# Mutating a nanobody against methionyl-tRNA formyltransferase

The target is methionyl-tRNA formyltransferase from Bacillota: MRVIFMGTTPFSVVILQQLLDDGHEVVAVVTQPDRPFGRKRILKASPVKELALERGIDVLQPERIRDSVEDVLSYKPDLIMTCAYGQLVPRKILEAPKYLALNVHASLLPKYRGGAPMHWSIIKGEKETGVTLMRMDVGMDSGGMLSSRTVQIEDEDMMSDVEAKLMEVSKSLIHTDLPLYLDGKLDFVEQDPDQVTFAYTISREDEYIDFSRNVVDVYNHIRGLIS

The starting binder is a nanobody of 119 residues: QVKLQESGGGLVQPGGSLRLSCASSVPISIFNLLGWYRQAPGKQRELVAGIFRRGNTVYADSVKGRFTISRDDAKNTVFLQMNSLTTEDTAVYYCNAFKMTRYSSPAYWGQGTQVTVSS

A model of the two together, with the target as the first chain:
């Protein structure tokens, strides 16, 4: 079975590594182009590109994935797995594989659709969060859900603590639940629209802390922004 | 009653350094977050630096690499080492301590200390 993986971040690398450790044939990775990094602004490869090169896996880095549909599909994927890729993937790509396109989203969907679910879960004072294995759709994080794993957000957890917990449980999500999906033992469940909430990318305005607010909310705002 | 007292403010030339101190009337180990905030005339109070009970630190982008927050639990004191000061750092600096509790989760503020950076 031929898999394409799409992802850019250190969180994405955990998913790719688990696919490889489980013996899935990853025929290509798609990641964001190299970006300036650090004070010298030297171009740096994404963590996903670094792992792919180490393992001899072909790398695609389109500026706009919508312009590379034929390149992606030339790999003839049976499954597309995505995690924190950072571009909207065209429907033609999402629907081409036999097993469709899946995504690992860092929230307990339908809550916290969007680009910053880990930050917002902490800022909003949630006592738990998790990862959801779900169908990629053209809407933002709106596809059917297959399964999830829950972690606790402790009172002193920072962003990095929550991210580490989510990385750890994502391993079992992929190791156990992906084979169940491929064997036809998991079905998509539609997200309840009445339960949807959003976790938009953190803006400059979101980084402002209003100290007239409830002190618990202030505390959660600060610890949710710490990297 | 928790009382916080800042000291170490003053007048300094651009490029200079100051060290602020904040003495607490109670053990600082009881606070989840200790921090320094500042307010320039006509501007909103902003976070400068914070230090958690666990030792993790947070800094505003404008001071990162120049300012260092630290704590001495034996002395019940929080420090802010300010290096490479510019006129943009002129403000009243406030010490803040936050304790998470089930009901009130209070935050305590010092009265502030003036830092003035001018040539």
């Amino acid at each position: 079975m031929r898999v394409i993986f799409m992802g850019t971040t250190p969180f994405s690398v955990v998913i790719l590594q688990q696919l490889l450790d489980d013996g899935h044939e990853v025929v290509a990775v798609v990641t964001q182009p190299d970006r300036p990094f650090g004070r010298k602004r030297i171009l740096k490869a994404s963590p996903v590109k670094e792992l792919a090169l180490e393992r001899g896996i072909d790398v695609l880095q389109p500026e706009r994935i919508r312009d590379s549909v034929e390149d992606v599909l030339s790999y003839k994927p049976d499954l597309i797995m995505t995690c924190a890729y950072g571009q909207l993937v065209p429907r033609k790509i999402l629907e081409a594989p036999k097993y469709l396109a899946l995504n690992v989203h860092a929230s307990l969907l339908p809550k916290y659709r969007g680009g910053a679910p880990m930050h917002w879960s902490i800022i909003k004072g949630e006592k738990e969060t998790g990862v959801t294995l779900m169908r990629m759709d053209v809407g933002m994080d709106s596809g059917g859900m297959l399964s999830s794993r829950t972690v606790q957000i402790e009172d002193e957890d920072m962003m990095s603590d929550v991210e580490a917990k989510l990385m750890e449980v994502s391993k079992s999500l992929i190791h156990t639940d992906l084979p169940l999906y491929l064997d036809g033992k998991l079905d998509f469940v539609e997200q309840d629209p009445d339960q949807v909430t959003f976790a938009y990318t953190i803006s400059r305005e979101d980084e402002y802390i209003d100290f007239s607010r409830n002190v618990v909310d202030v505390y959660n705002h600060i610890r949710g922004l710490i990297s | 009653q928790v009382k916080l007292q800042e000291s170490g403010g003053g007048l300094v030339q651009p490029g200079g350094s100051l060290r602020l101190s904040c003495a607490s009337s109670v053990p600082i180990s009881i606070f989840n977050l200790l921090g320094w905030y500042r307010q320039a005339p006509g501007k909103q109070r902003e976070l400068v630096a914070g230090i958690f009970r666990r030792g993790n630190t947070v800094y505003a982008d404008s001071v990162k690499g120049r300012f260092t927050i630290s704590r001495d639990d034996a002395k019940n004191t929080v420090f802010l080492q300010m290096n490479s000061l510019t006129t943009e750092d002129t403000a009243v600096y406030y010490c803040n301590a936050f304790k998470m509790t089930r009901y009130s989760s209070p935050a305590y503020w010092g009265q502030g200390t003036q830092v003035t950076v001018s040539s």

The site on the target centres on a helical stretch bearing V215, V216, Y219 and I222, with F211 and I226 in flanking loops. Beside this largely hydrophobic surface lie M158 and the charged residues K127, D155, E156, D161 and D217.

Numbering is sequential along each chain and follows no antibody scheme, so every residue numbered above 119 here belongs to the target. All structures and binding effects are computed predictions, not experimental findings. Each candidate is made from, and compared with, the best design so far, called the incumbent.

## F52S and F98Y

It would seem that F52S and F98Y together leave predicted affinity lower. In the starting binder, F52 in CDR2 rests against target M158, Y219, I222, R223 and I226, while F98 in CDR3 meets V215 and Y219. Serine removes most of one hydrophobic side chain, and tyrosine adds a hydroxyl to the other. Either could be responsible, and the candidate cannot be placed reliably on the target. The starting design remains the incumbent.

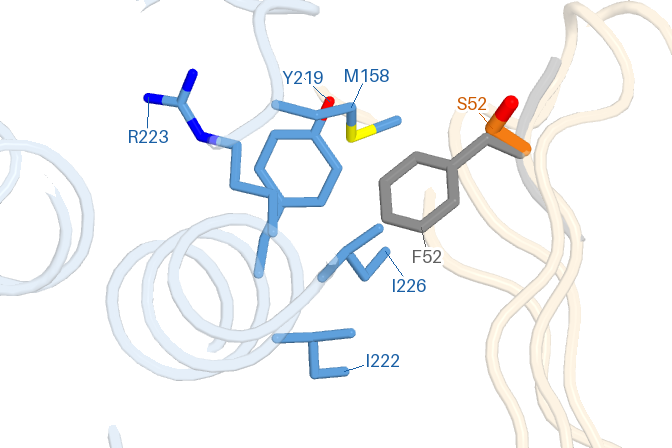
F52S is laid onto the earlier pose, with the old side chain gray, the new one orange, and target M158, Y219, I222, R223 and I226 blue. Only one of the repeated predictions is pictured each time, with dashes for its possible hydrogen bonds; the text counts only contacts that most of the models share.

## L33S

If L33S goes ahead, the incumbent is predicted to remain the better binder. L33, in CDR1, lies against target I222. The serine candidate has no dependable modelled pose, but a small polar group is plausibly a poor partner for this nonpolar surface. Leucine stays.

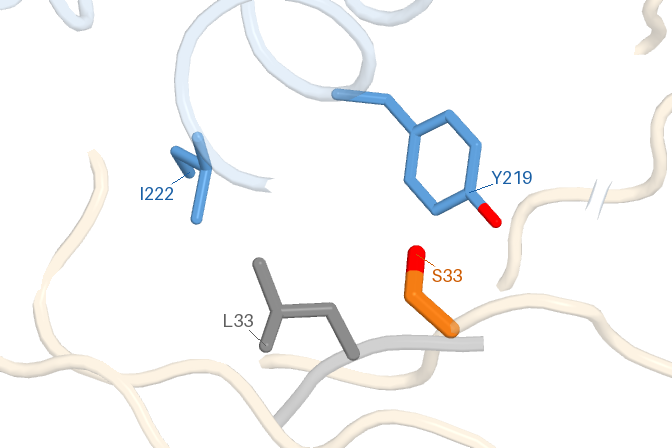
L33S is shown beside target Y219 and I222.

## F52L

The predicted interaction with the target benefits greatly from F52L. Whereas phenylalanine reaches target M158, Y219, I222, R223 and I226, leucine at this stage contacts only Y219. The binder shifts, however, bringing its R54 against M158 and its V58 against I222. A smaller side chain that is still hydrophobic may let CDR2 settle more comfortably, so the breadth of one residue's contacts can be a misleading guide. This candidate becomes the incumbent.

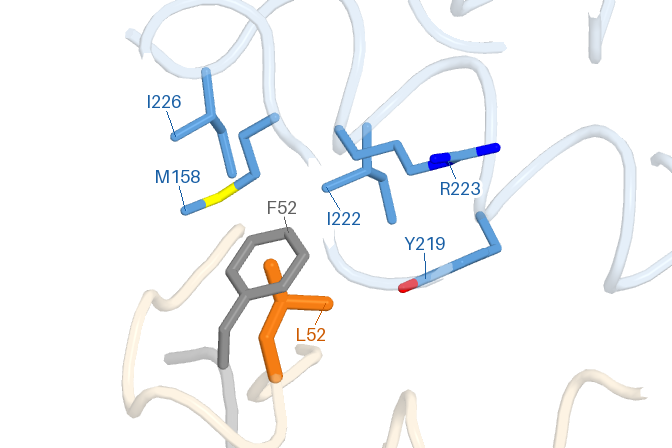
F52L is shown among target M158, Y219, I222, R223 and I226.

## M100Q

With M100Q, the binder is expected to hold the target about as firmly as before. At this CDR3 position, methionine and glutamine both lie against target D155 and Y219. Their similar length and flexibility may matter more here than their difference in polarity. The incumbent is retained.

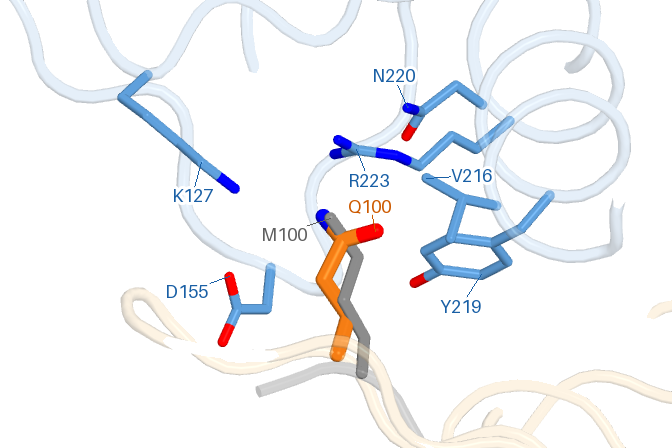
M100Q is shown with nearby target residues, including D155, V216 and Y219.

## F98L

Under F98L, the computed affinity moves upward. Leucine keeps the contacts that the incumbent's phenylalanine makes with target V215, V216 and Y219, so this patch does not appear to need an aromatic ring. Elsewhere, binder R54 gains a salt bridge to E156 and M100 reaches V216, perhaps because the reduced bulk allows a closer fit. F98L is carried forward with F52L.

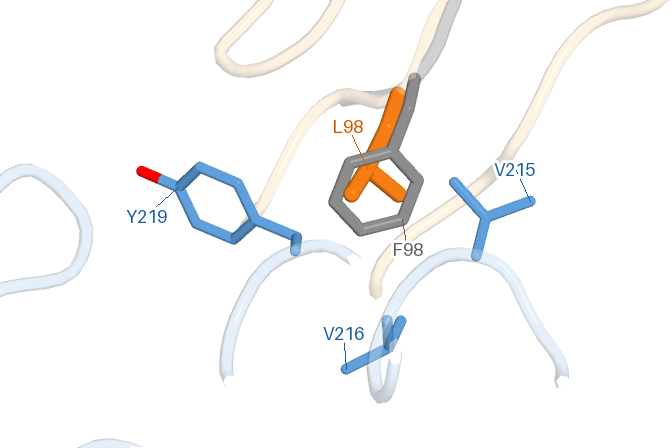
F98L is shown against target V215, V216 and Y219.

## R54G and R102H

Upon introducing R54G and R102H, the complex is predicted to form less readily. R54, in CDR2, makes salt bridges with target E156 and D161, hydrogen-bonds to the E156 backbone and leans on M158. R102, in CDR3, only grazes D155. Neither replacement keeps a steady contact, and binder L33 and L52 lose I222, although L52 gains M158. Removing R54 from its acidic partners is the likelier cause, but the mutations are not tested separately. Both are discarded.

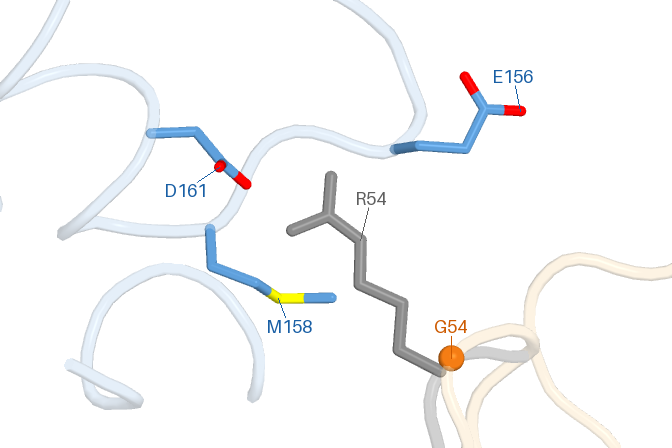
R54G is shown with target E156, M158 and D161.

## L33I

It would seem that L33I leaves modelled affinity about where it was. Binder L33 by now touches target Y219 and I222, and isoleucine keeps only Y219. Binder N96 gains contact with V215, while L52 loses Y219. Taken with L33S, this suggests that hydrophobic bulk matters more at position 33 than exact shape. The incumbent stands.

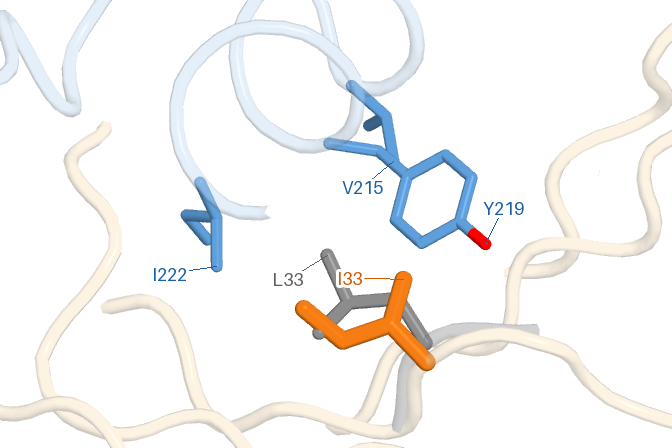
L33I is shown near target V215, Y219 and I222.

## V58I and L98T

If V58I and L98T go ahead, the incumbent is expected to be the better binder by far. V58, in CDR2, contacts target I222, and L98 covers V215, V216 and Y219. No trustworthy pose emerges for the candidate. Threonine may be too short and polar for its patch, or isoleucine may crowd I222, and the pair cannot tell us which. Neither is kept.

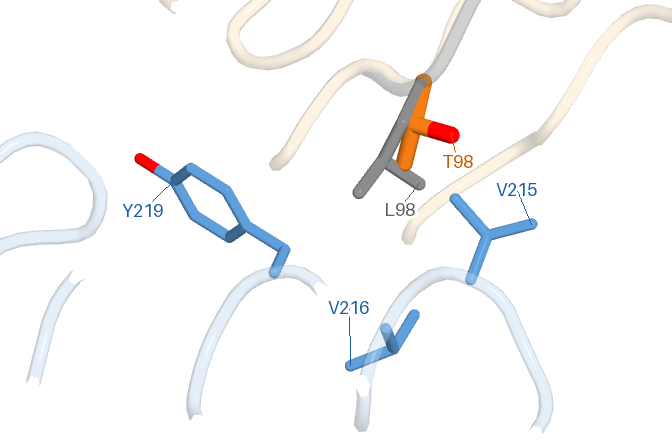
L98T is laid onto the earlier pose beside target V215, V216 and Y219.

## A107D

The computed interaction between the target and the A107D candidate is essentially unaffected. Alanine and aspartate alike only brush target V215, so this CDR3 position probably lies far enough toward the rim to tolerate a charge. The mutation is not adopted.

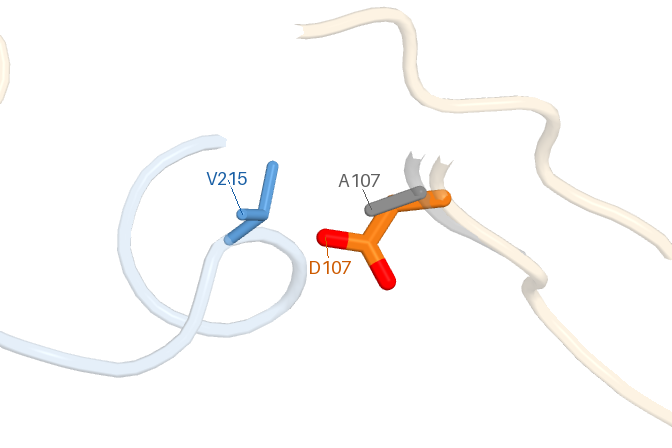
A107D is shown next to target V215.

## M100Q and S104D

With M100Q and S104D, the binder is predicted to hold the target more firmly. M100 lies against target D155, V216 and Y219, whereas glutamine only skims D155 and V216. Position 104, also in CDR3, has no lasting contact before or after.

The surroundings change as well. Binder T101 gains hydrogen bonds to target K127 and D155, and N32 trades its hydrogen bond to E156 for packing. Binder L33 loses I222, and R53 loses its salt bridge to E156. A rearrangement of CDR3 may explain the improvement. M100Q alone makes little difference, but that comparison precedes F98L, so S104D cannot safely take sole credit. Both mutations enter the incumbent.

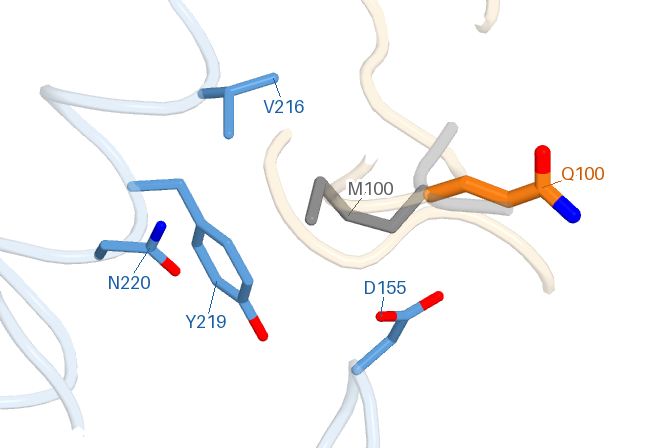
M100Q is shown with target D155, V216, Y219 and N220.

## R54L and Y59F

Under R54L and Y59F, predicted affinity moves downward. Binder R54 contacts target M158 and forms a salt bridge with D161, while leucine makes no stable contact. Position 59, also in CDR2, scarcely reaches F211 with either ring. As with the glycine candidate, the result points toward a need for arginine's reach and charge, although a second mutation again clouds the inference. The incumbent is unchanged.

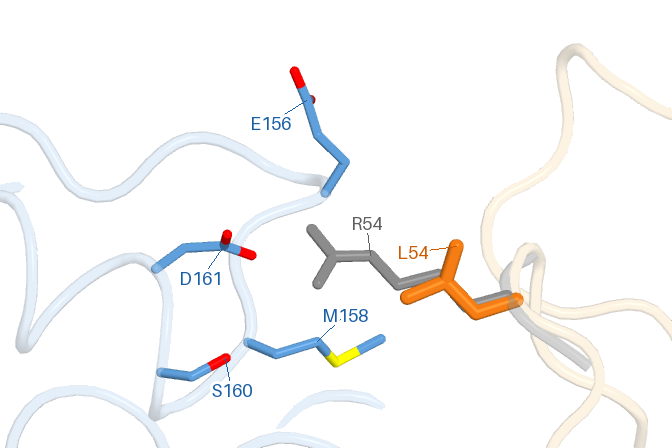
R54L is shown with target E156, M158, S160 and D161.

## R102D and Y103N

Upon making R102D and Y103N in CDR3, the modelled complex forms about as readily. R102 lightly touches target K127 and V216, whereas aspartate forms a salt bridge with K127. Asparagine gives up Y103's packing against N214, V216 and D217 and its hydrogen bond to D217. Binder N96, A107 and W109 meanwhile settle against V215. Gains and losses may cancel, and the pair is not carried forward.

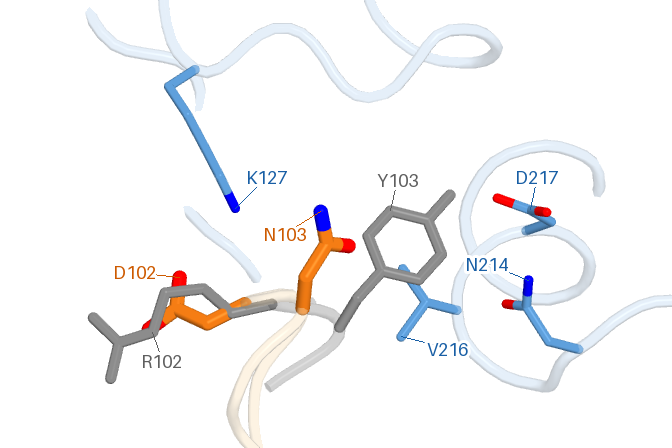
R102D and Y103N are shown with target K127, N214, V216 and D217.

## T101Y

It would seem that T101Y leaves predicted affinity far lower. T101, in CDR3, hydrogen-bonds to target K127 and D155 and nestles against D155 and Y219. Tyrosine makes only glancing contact with K127 and D155. Binder Y103 also loses its packing on N214 and V216 and its bond to D217. The large ring probably displaces the loop, and new contacts from Q100 to D155 and W109 to V215 do not compensate. Threonine stays.

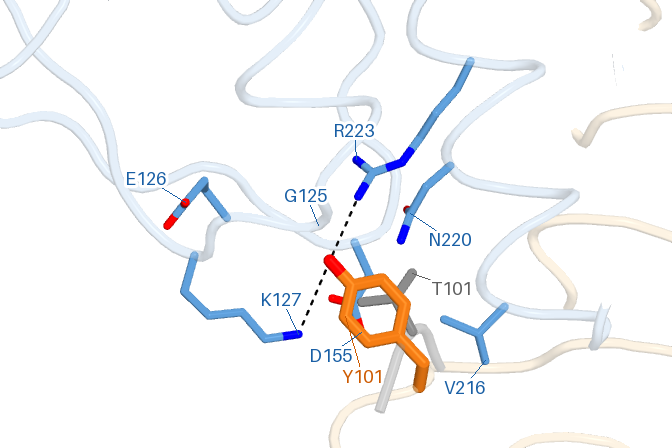
T101Y is shown among target residues including K127, D155 and V216.

## N32D

If N32D goes ahead, the incumbent is predicted to be much the stronger binder. N32, in CDR1, sits against target E156 and Y219, and aspartate retains only Y219. Since the side chains are similar in size, repulsion from E156 is a reasonable explanation. Binder T101 also loses its hydrogen bonds and its packing on D155, although R53 regains its salt bridge to E156 and Q100 meets D155 and Y219. Asparagine is retained.

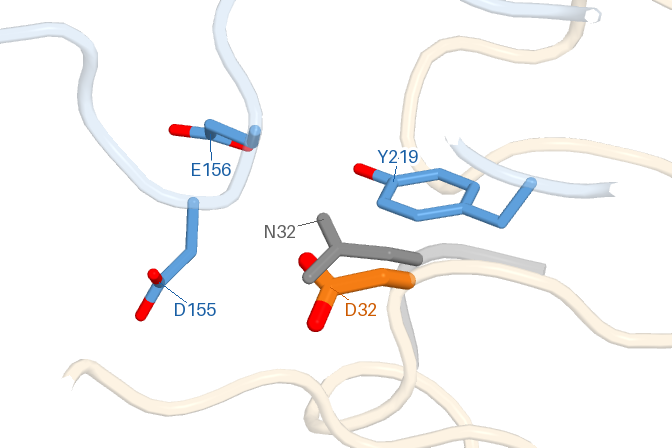
N32D is shown with target D155, E156 and Y219.

## The design with F52L, F98L, M100Q and S104D

The best design overall has a confidently modelled interface and is predicted to bind far better than the starting nanobody: QVKLQESGGGLVQPGGSLRLSCASSVPISIFNLLGWYRQAPGKQRELVAGILRRGNTVYADSVKGRFTISRDDAKNTVFLQMNSLTTEDTAVYYCNALKQTRYDSPAYWGQGTQVTVSS

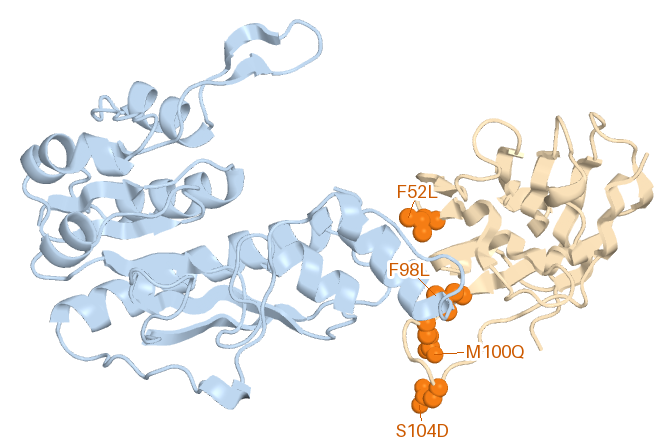
The final complex shows the target in pale blue and the binder in pale orange, with the side chains changed by F52L, F98L, M100Q and S104D as orange spheres.

## What the target wants from a binder

The predictions favor medium-sized aliphatic side chains over the target's hydrophobic helix: binder L52 on Y219 and I222, L98 on V215, V216 and Y219, and leucine or isoleucine at position 33. Binder V58 adds contact with I222, and framework residues Y37, L47 and A60 extend the interface over V215 and F211.

Around this core, they favor keeping binder R54 opposite D161, a neutral N32 beside E156, and a compact, hydrogen-bonding T101 at K127 and D155. Q100 and D104 are favored as a pair, despite little direct contact. The clearest things to avoid are a negative charge at binder position 32, a bulky ring at 101 and serine at 33. Paired mutations also argue, less directly, against small polar residues at 52 or 98 and against removing the arginine at 54.